A methionine on a helical face of the target, an Hpt domain-containing protein from Pseudarthrobacter, marks the site studied here. Three hydrophobic side chains of the starting design, a 64-residue minibinder, gather around it. All structures are models, and every judgment of binding comes from computation rather than experiment.

Target sequence: MIDGVNPQVIQDLGRELNSPHAALRFLTDFLAMLPQRFTRIQSAVAAQDSEDAMDAVLSLKITAAMTGASETEAGCLALQASIKNEDFAVAQIQTRQLGDIVARLNQAAQPFSRAQGSFGPCAERR

Starting binder sequence: SEELRAKARRLFKKFTIRELKYAKEFVEYLIERYKESGSEEELKVLYIILEVVDEVLAEKEAEQ

Co-folded model of the target and the binder:
């Protein structure tokens, strides 16, 4: 179970894709891109670049929505509102809050990453 | 597959044109990854999702 991800969305995706494996791959790919997407948000907000910050936030928000990462999506929605108002003092606070969400997701994802790596083409190493 | 199209359409209709472009970019990224390591079945599903995002994009752009 990964905190901050709605498991019903992943289960529904697995059913719709005719492959539970494909649904987990969607989530895994989202999680792999998460640090880079967050860093882009952090940099754009620090630069007070409204256009770049909005692009960065929307990129993360929409991919989080598609994978069921509901807590990440909600954090992006709040940040989107502050960037639209050009309230970068609030946006910086919300970016830190989003960073906590991202850190928790990365920690929750580590067992999945290690398990997949262990079952690579050389699964017989044990 | 009609259920997949309907659910994808319902989701994408909630997005703005700008948001849909990010959704399309993500689907295209997944297609490229899955061409190398995914199954034919997974690719078919991704192409259906891509078709739906393009349809919704075209509809919203026509409304401008």
């Amino acid at each position: 179970m990964i905190d901050g991800v709605n498991p019903q969305v992943i289960q529904d995706l697995g059913r719709e894709l005719n492959s539970p494996h494909a649904a987990l791959r969607f989530l895994t790919d989202f999680l792999a891109m998460l640090p880079q997407r967050f860093t882009r948000i952090q940099s754009a907000v620090a630069a007070q670049d409204s256009e770049d910050a909005m692009d960065a936030v929307l990129s993360l928000k929409i991919t989080a929505a598609m994978t069921g990462a509901s807590e990440t999506e909600a954090g992006c929605l709040a940040l989107q509102a502050s960037i639209k108002n050009e309230d970068f003092a609030v946006a910086q606070i919300q970016t830190r809050q989003l960073g906590d969400i991202v850190a928790r997701l990365n920690q929750a994802a580590q067992p999945f990453s290690r398990a997949q790596g262990s079952f690579g083409p050389c699964a017989e190493r044990r | 597959s009609e259920e997949l199209r309907a659910k994808a359409r319902r989701l994408f209709k909630k997005f703005t044109i700008r948001e849909l472009k990010y959704a399309k970019e993500f689907v295209e990224y997944l297609i490229e990854r899955y061409k190398e390591s995914g199954s034919e079945e997974e690719l078919k599903v991704l192409y259906i999702i891509l078709e739906v995002v393009d349809e919704v994009l075209a509809e919203k752009e026509a409304e401008q």

The first candidate carries Y34R in binder helix 2, where the tyrosine lies against target R25 and F26. It ranks better than the start and becomes the current lead. The arginine still touches target F26 and adds a salt bridge to target D29, which probably outweighs the nearby positive charge of R25.

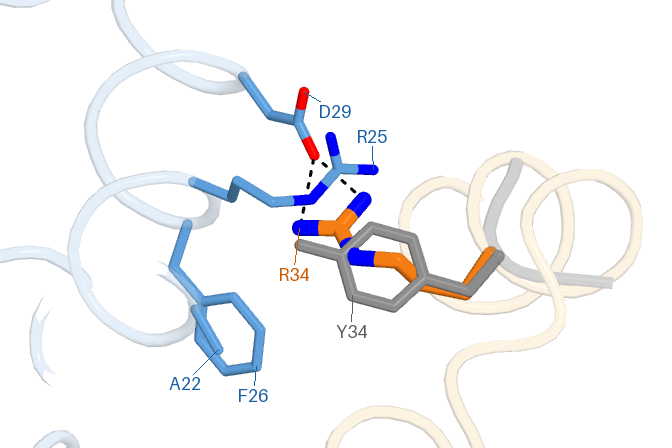
Y34R near target A22, R25, F26 and D29, with the old side chain gray, the new one orange and target residues blue. These views use one predicted model apiece and draw its polar contacts as dashes; the text follows the consensus of the predictions, so the two can differ.

In helix 1, E3M replaces a glutamate that sits close to the like-charged target E16. The ranking improves, and the edit is kept. Methionine only grazes E16, so relief of repulsion is a likelier cause than added packing.

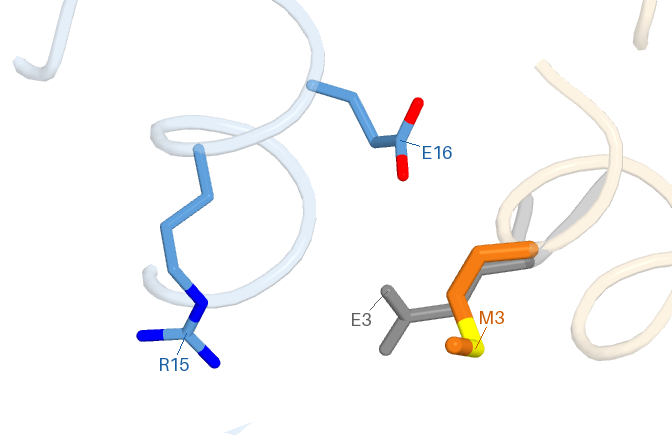
E3M beside target R15 and E16.

L46P changes a helix 3 leucine resting on target F26. This candidate ranks far worse than the current lead. Proline makes no stable target contact, and several other contacts rearrange. Lacking a backbone amide hydrogen, it probably distorts the helix as well.

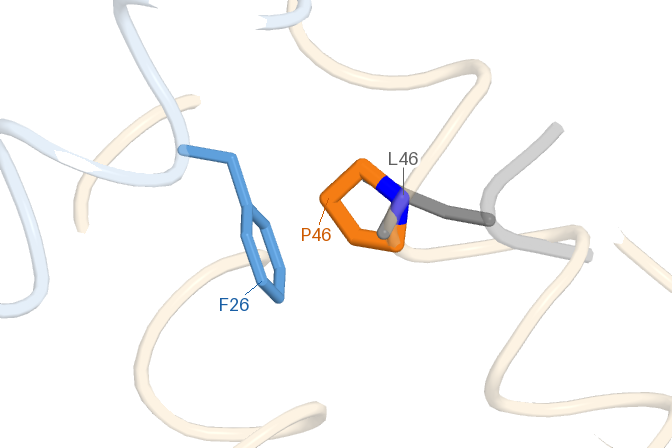
L46P beside target F26.

Binder K7, in helix 1, lies against target D12 and forms a salt bridge with it. With K7R, the design ranks far worse. Arginine settles on target E16 instead, and binder S1 loses its hydrogen bond to that residue. The charge is unchanged, so the larger guanidinium group may fit the local geometry poorly.

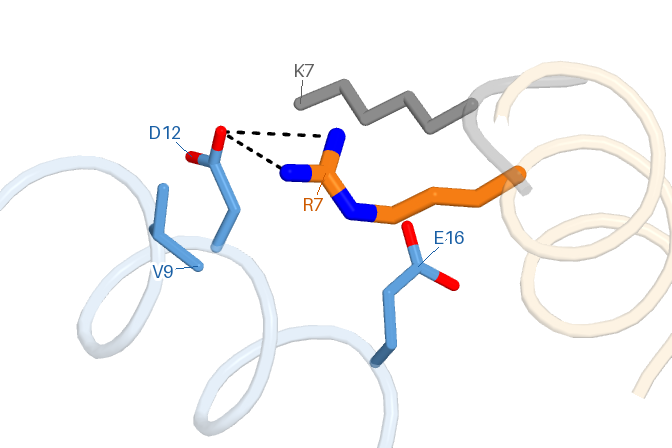
K7R with target V9, D12 and E16.

Y22H alters a helix 2 tyrosine that hydrogen-bonds to target D55 and nestles among target L58, S59 and I62. The result ranks better and takes over as the current lead. Histidine preserves these contacts, while binder R18 gains a salt bridge to target E51 and packing against target M54. The smaller ring may let neighboring side chains settle closer.

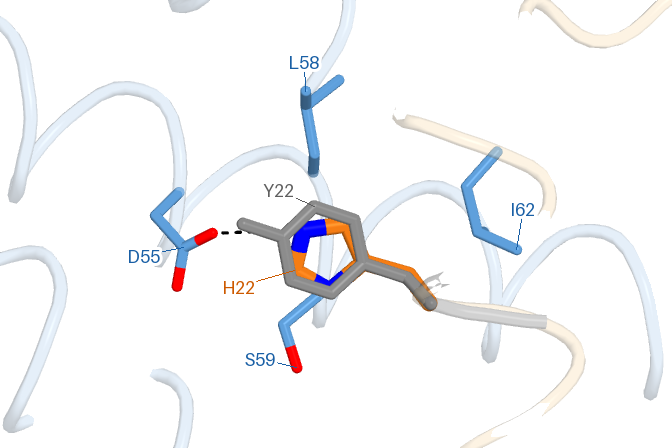
Y22H among target D55, L58, S59 and I62.

R34Y restores the original tyrosine in place of an arginine that touches target R25 and F26 and pairs with target D29. The reversion ranks worse. Tyrosine retains the packing but not the salt bridge, supporting the inference that a polar link to D29 matters.

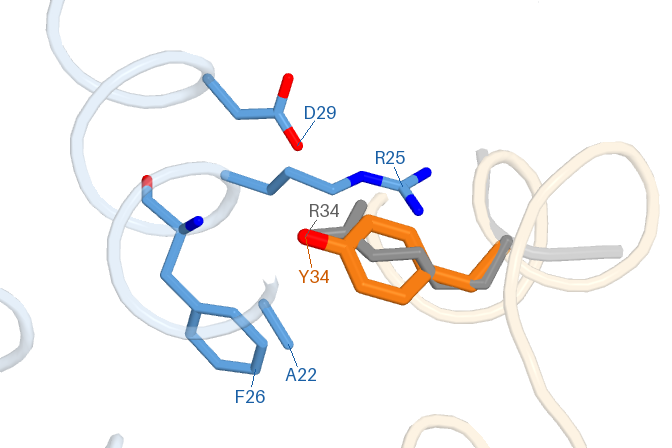
R34Y near target A22, R25, F26 and D29.

R34D reverses the charge of the same arginine, the partner of target D29. It ranks far worse, and binder R34 stays. Aspartate forms a salt bridge with target R25 but gives up target D29 and F26, and helix 1 loses contacts with target D12 and M66. A short acid apparently cannot replace the reach of arginine, even with a charge partner available.

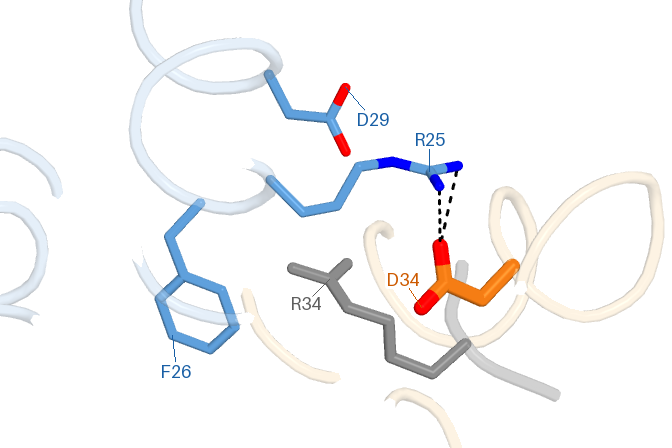
R34D with target R25, F26 and D29.

A23V enlarges a helix 2 alanine that only brushes target I62 and M66. The candidate ranks far worse, and the binder cannot be placed reliably on the target. No new contacts can be read, but a branched side chain may be too bulky here.

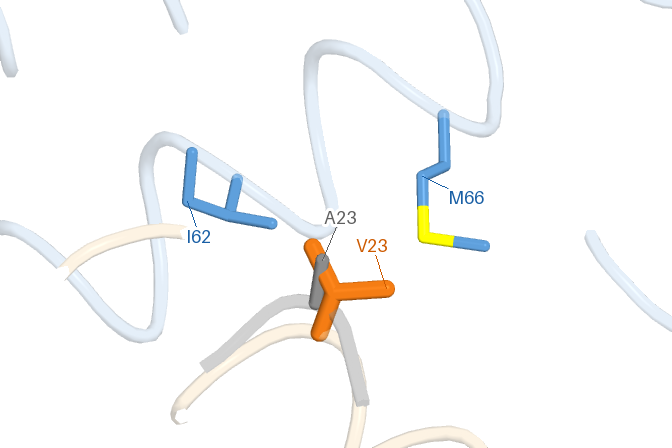
A23V beside target I62 and M66.

In helix 3, E42R replaces a glutamate that touches target A22 and forms a salt bridge with target R25. A worse ranking follows. Arginine still reaches A22 but cannot pair with R25, and binder F26 loses contact with target F30. Positive charge seems ill suited to this spot.

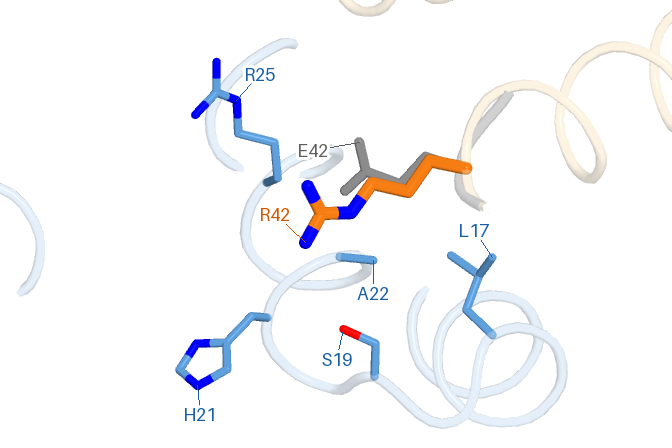
E42R with target L17, S19, H21, A22 and R25.

The next candidate combines F26W, L46V and V53A. Binder F26, in helix 2, contacts target F30, T63, M66 and T67. In helix 3, binder L46 meets target F26, while binder V53 has no consistent partner. The combination ranks better, and all three edits enter the current lead.

The tryptophan leaves T67 but extends to target D29, M33 and R37. Binder V46 keeps the contact with target F26, binder A53 remains uninvolved, and binder S37 gains hydrogen bonds to target R25. Broader coverage by the indole ring is a plausible cause, although no edit can be credited individually.

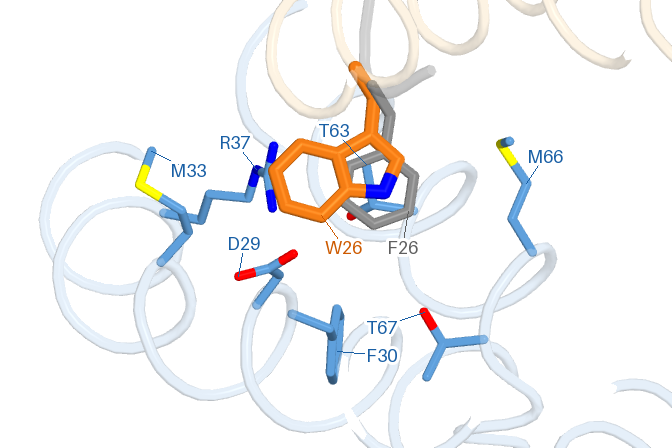
F26W among target D29, F30, M33, R37, T63, M66 and T67.

S1M changes the binder's N-terminal serine, which now has no stable target contact. The ranking is essentially unchanged, and the edit is not retained. Methionine makes a backbone hydrogen bond to target E16, perhaps worth little at a mobile chain end.

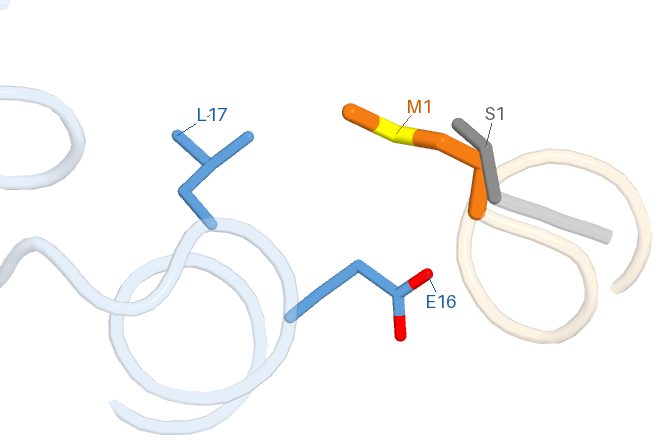
S1M near target E16 and L17.

Binder E19, in helix 2, lies across target L58 and I62 and forms a salt bridge with target K61. E19M ranks about level with the current lead and is set aside. Methionine keeps the packing without the salt bridge, while other contacts are traded elsewhere. The nonpolar stretch of this side chain may therefore supply much of its value.

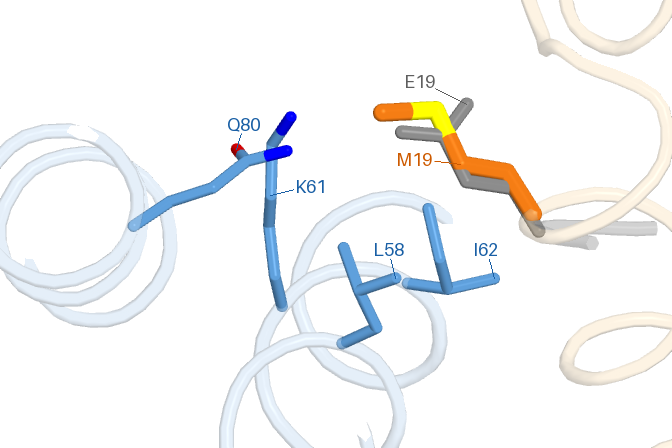
E19M with target L58, K61, I62 and Q80.

E2Y puts an aromatic ring in place of a helix 1 glutamate that lacks a regular target partner. The design ranks about the same, so the glutamate stays. Tyrosine merely skims target E16, probably burying too little surface to matter.

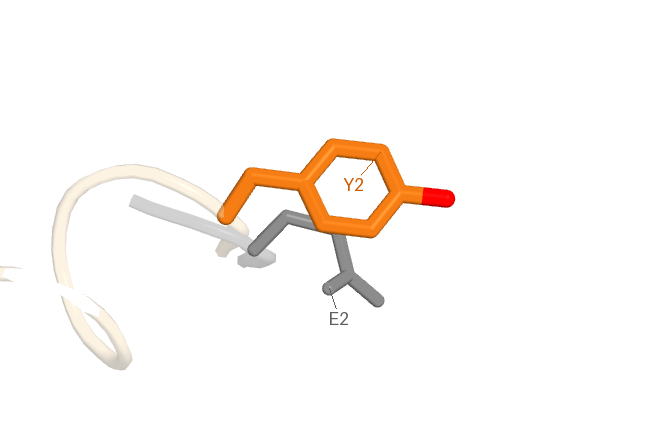
E2Y, with no target residue close enough to be drawn.

M3N, R34Y and G38E are tested together. Binder M3 rests on target E16, binder R34 touches target R25 and pairs with target D29, and the loop glycine lightly contacts R25. The ranking hardly moves, and none of the edits is carried forward.

Neither the asparagine nor the glutamate holds a target contact, and the salt bridges from binder K7 and E42 disappear. This time, however, the tyrosine hydrogen-bonds to target D29 while lying against R25. That link may explain why it is tolerated here, though the accompanying edits obscure its effect.

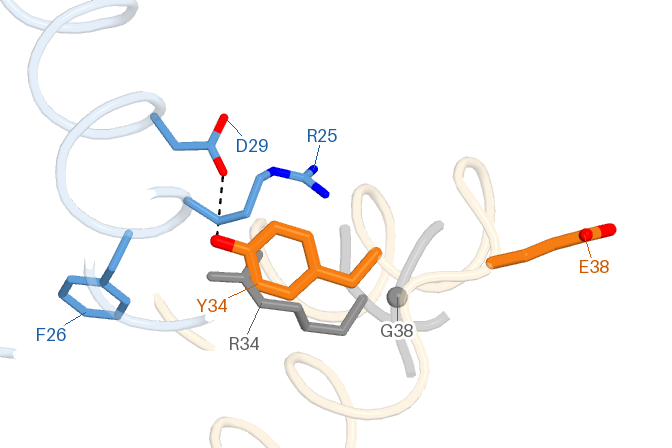
R34Y and G38E near target R25, F26 and D29.

L30A shortens a helix 2 leucine that covers target F26 and D29. It ranks worse than the current lead. Alanine scarcely reaches either residue, and binder W26 loses contact with target M33 and R37. The leucine thus appears both to fill space and to help position the tryptophan.

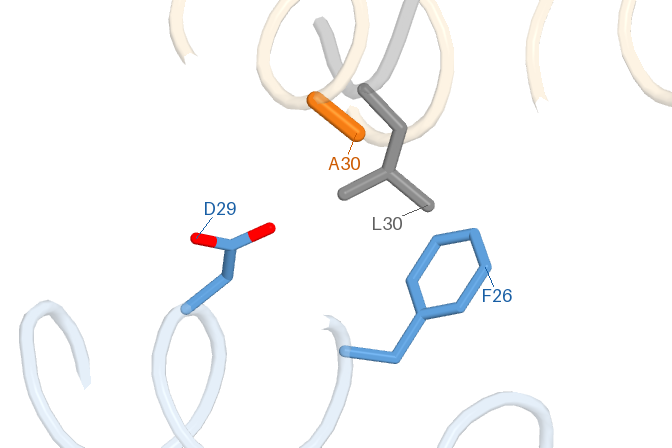
L30A beside target F26 and D29.

E19R reverses the charge of the glutamate that spans target L58 and I62 and pairs with target K61. This design ranks far worse and yields no dependable model of the complex. Since neutral methionine is tolerated, repulsion from K61 or the bulk of arginine is a likelier cause than loss of the salt bridge alone.

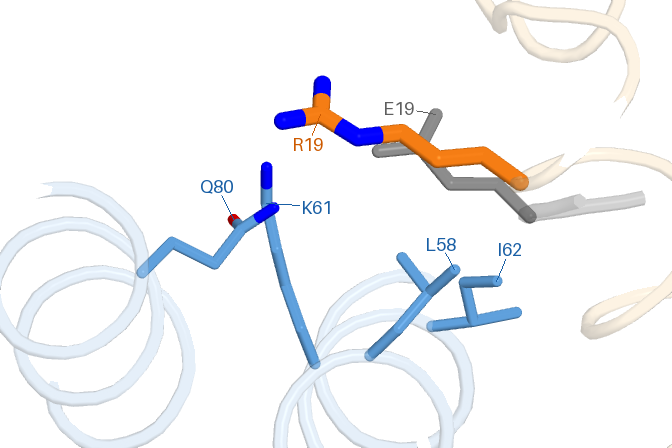
E19R with target L58, K61, I62 and Q80.

V27Y replaces a helix 2 valine in marginal contact with target M66. The candidate ranks worse. Tyrosine does pack against M66, as binder F15 and A23 now do, but binder H22 parts from target I62 and binder K7 loses its salt bridge to target D12. The large ring may shift the binder, gaining local contact at a cost elsewhere.

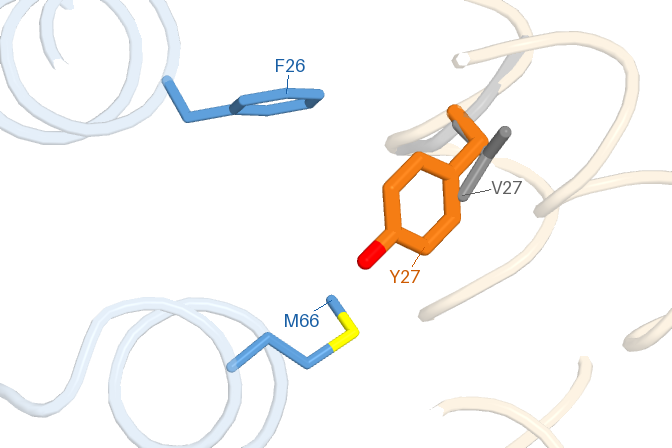
V27Y near target F26 and M66.

Another candidate joins L4E, K7M and E42R. Binder L4 brushes target L13 and E16, binder K7 pairs with target D12, and binder E42 touches target A22 and pairs with target R25. The set ranks far worse, with no trustworthy placement on the target. It removes two salt bridges and puts an acid near E16, either of which could contribute. Only E42R has been tested alone, and it was also unfavorable then.

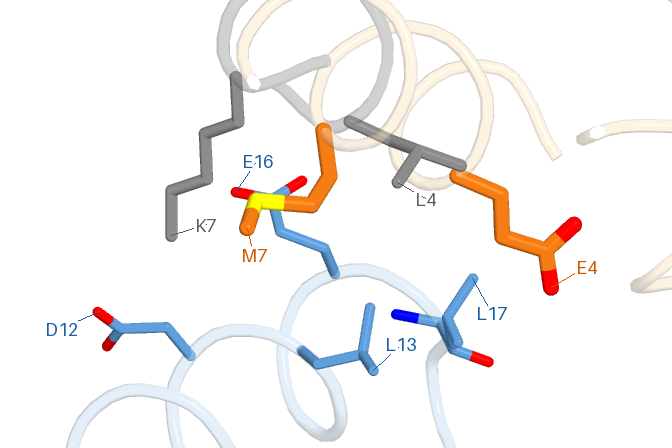
K7M and L4E with target D12, L13, E16 and L17.

The best design overall carries E3M, Y22H, F26W, Y34R, L46V and V53A. It ranks far better than the start, and its interface is predicted with confidence.

Final binder sequence: SEMLRAKARRLFKKFTIRELKHAKEWVEYLIERRKESGSEEELKVVYIILEVADEVLAEKEAEQ

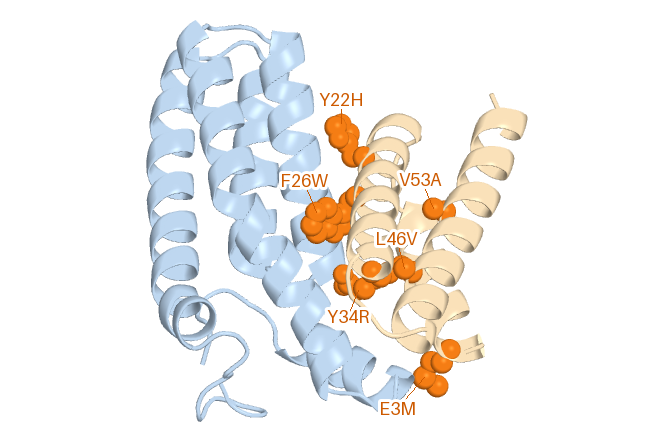
The final complex, with the target pale blue, the binder pale orange and side chains that differ from the start as orange spheres.

Against this target, the predictions favor a hydrophobic center carried mainly by binder helix 2. It holds a large aromatic at position 26, tryptophan in the best design, with leucine at 30 over target F26 and a compact, polar histidine at 22 beside target D55 and I62. Binder L11, F12 and F15 cover target M66 and I62, while binder V45, V46 and I49 gather on target F26, although most of these supporting positions are untested.

Around that center, the predictions favor matched charges. Binder position 34 does best with a long side chain that bonds to target D29, with arginine the best supported. Binder K7 faces target D12, binder E42 faces target R25, and the unedited binder R18 meets target E51 and D55. Binder position 3 appears better uncharged, and position 19 accepts glutamate or methionine. The changes to avoid in the binder, by these predictions, are arginine at 7, 19 or 42, aspartate at 34, added bulk at 23 or 27, alanine at 30 and proline at 46.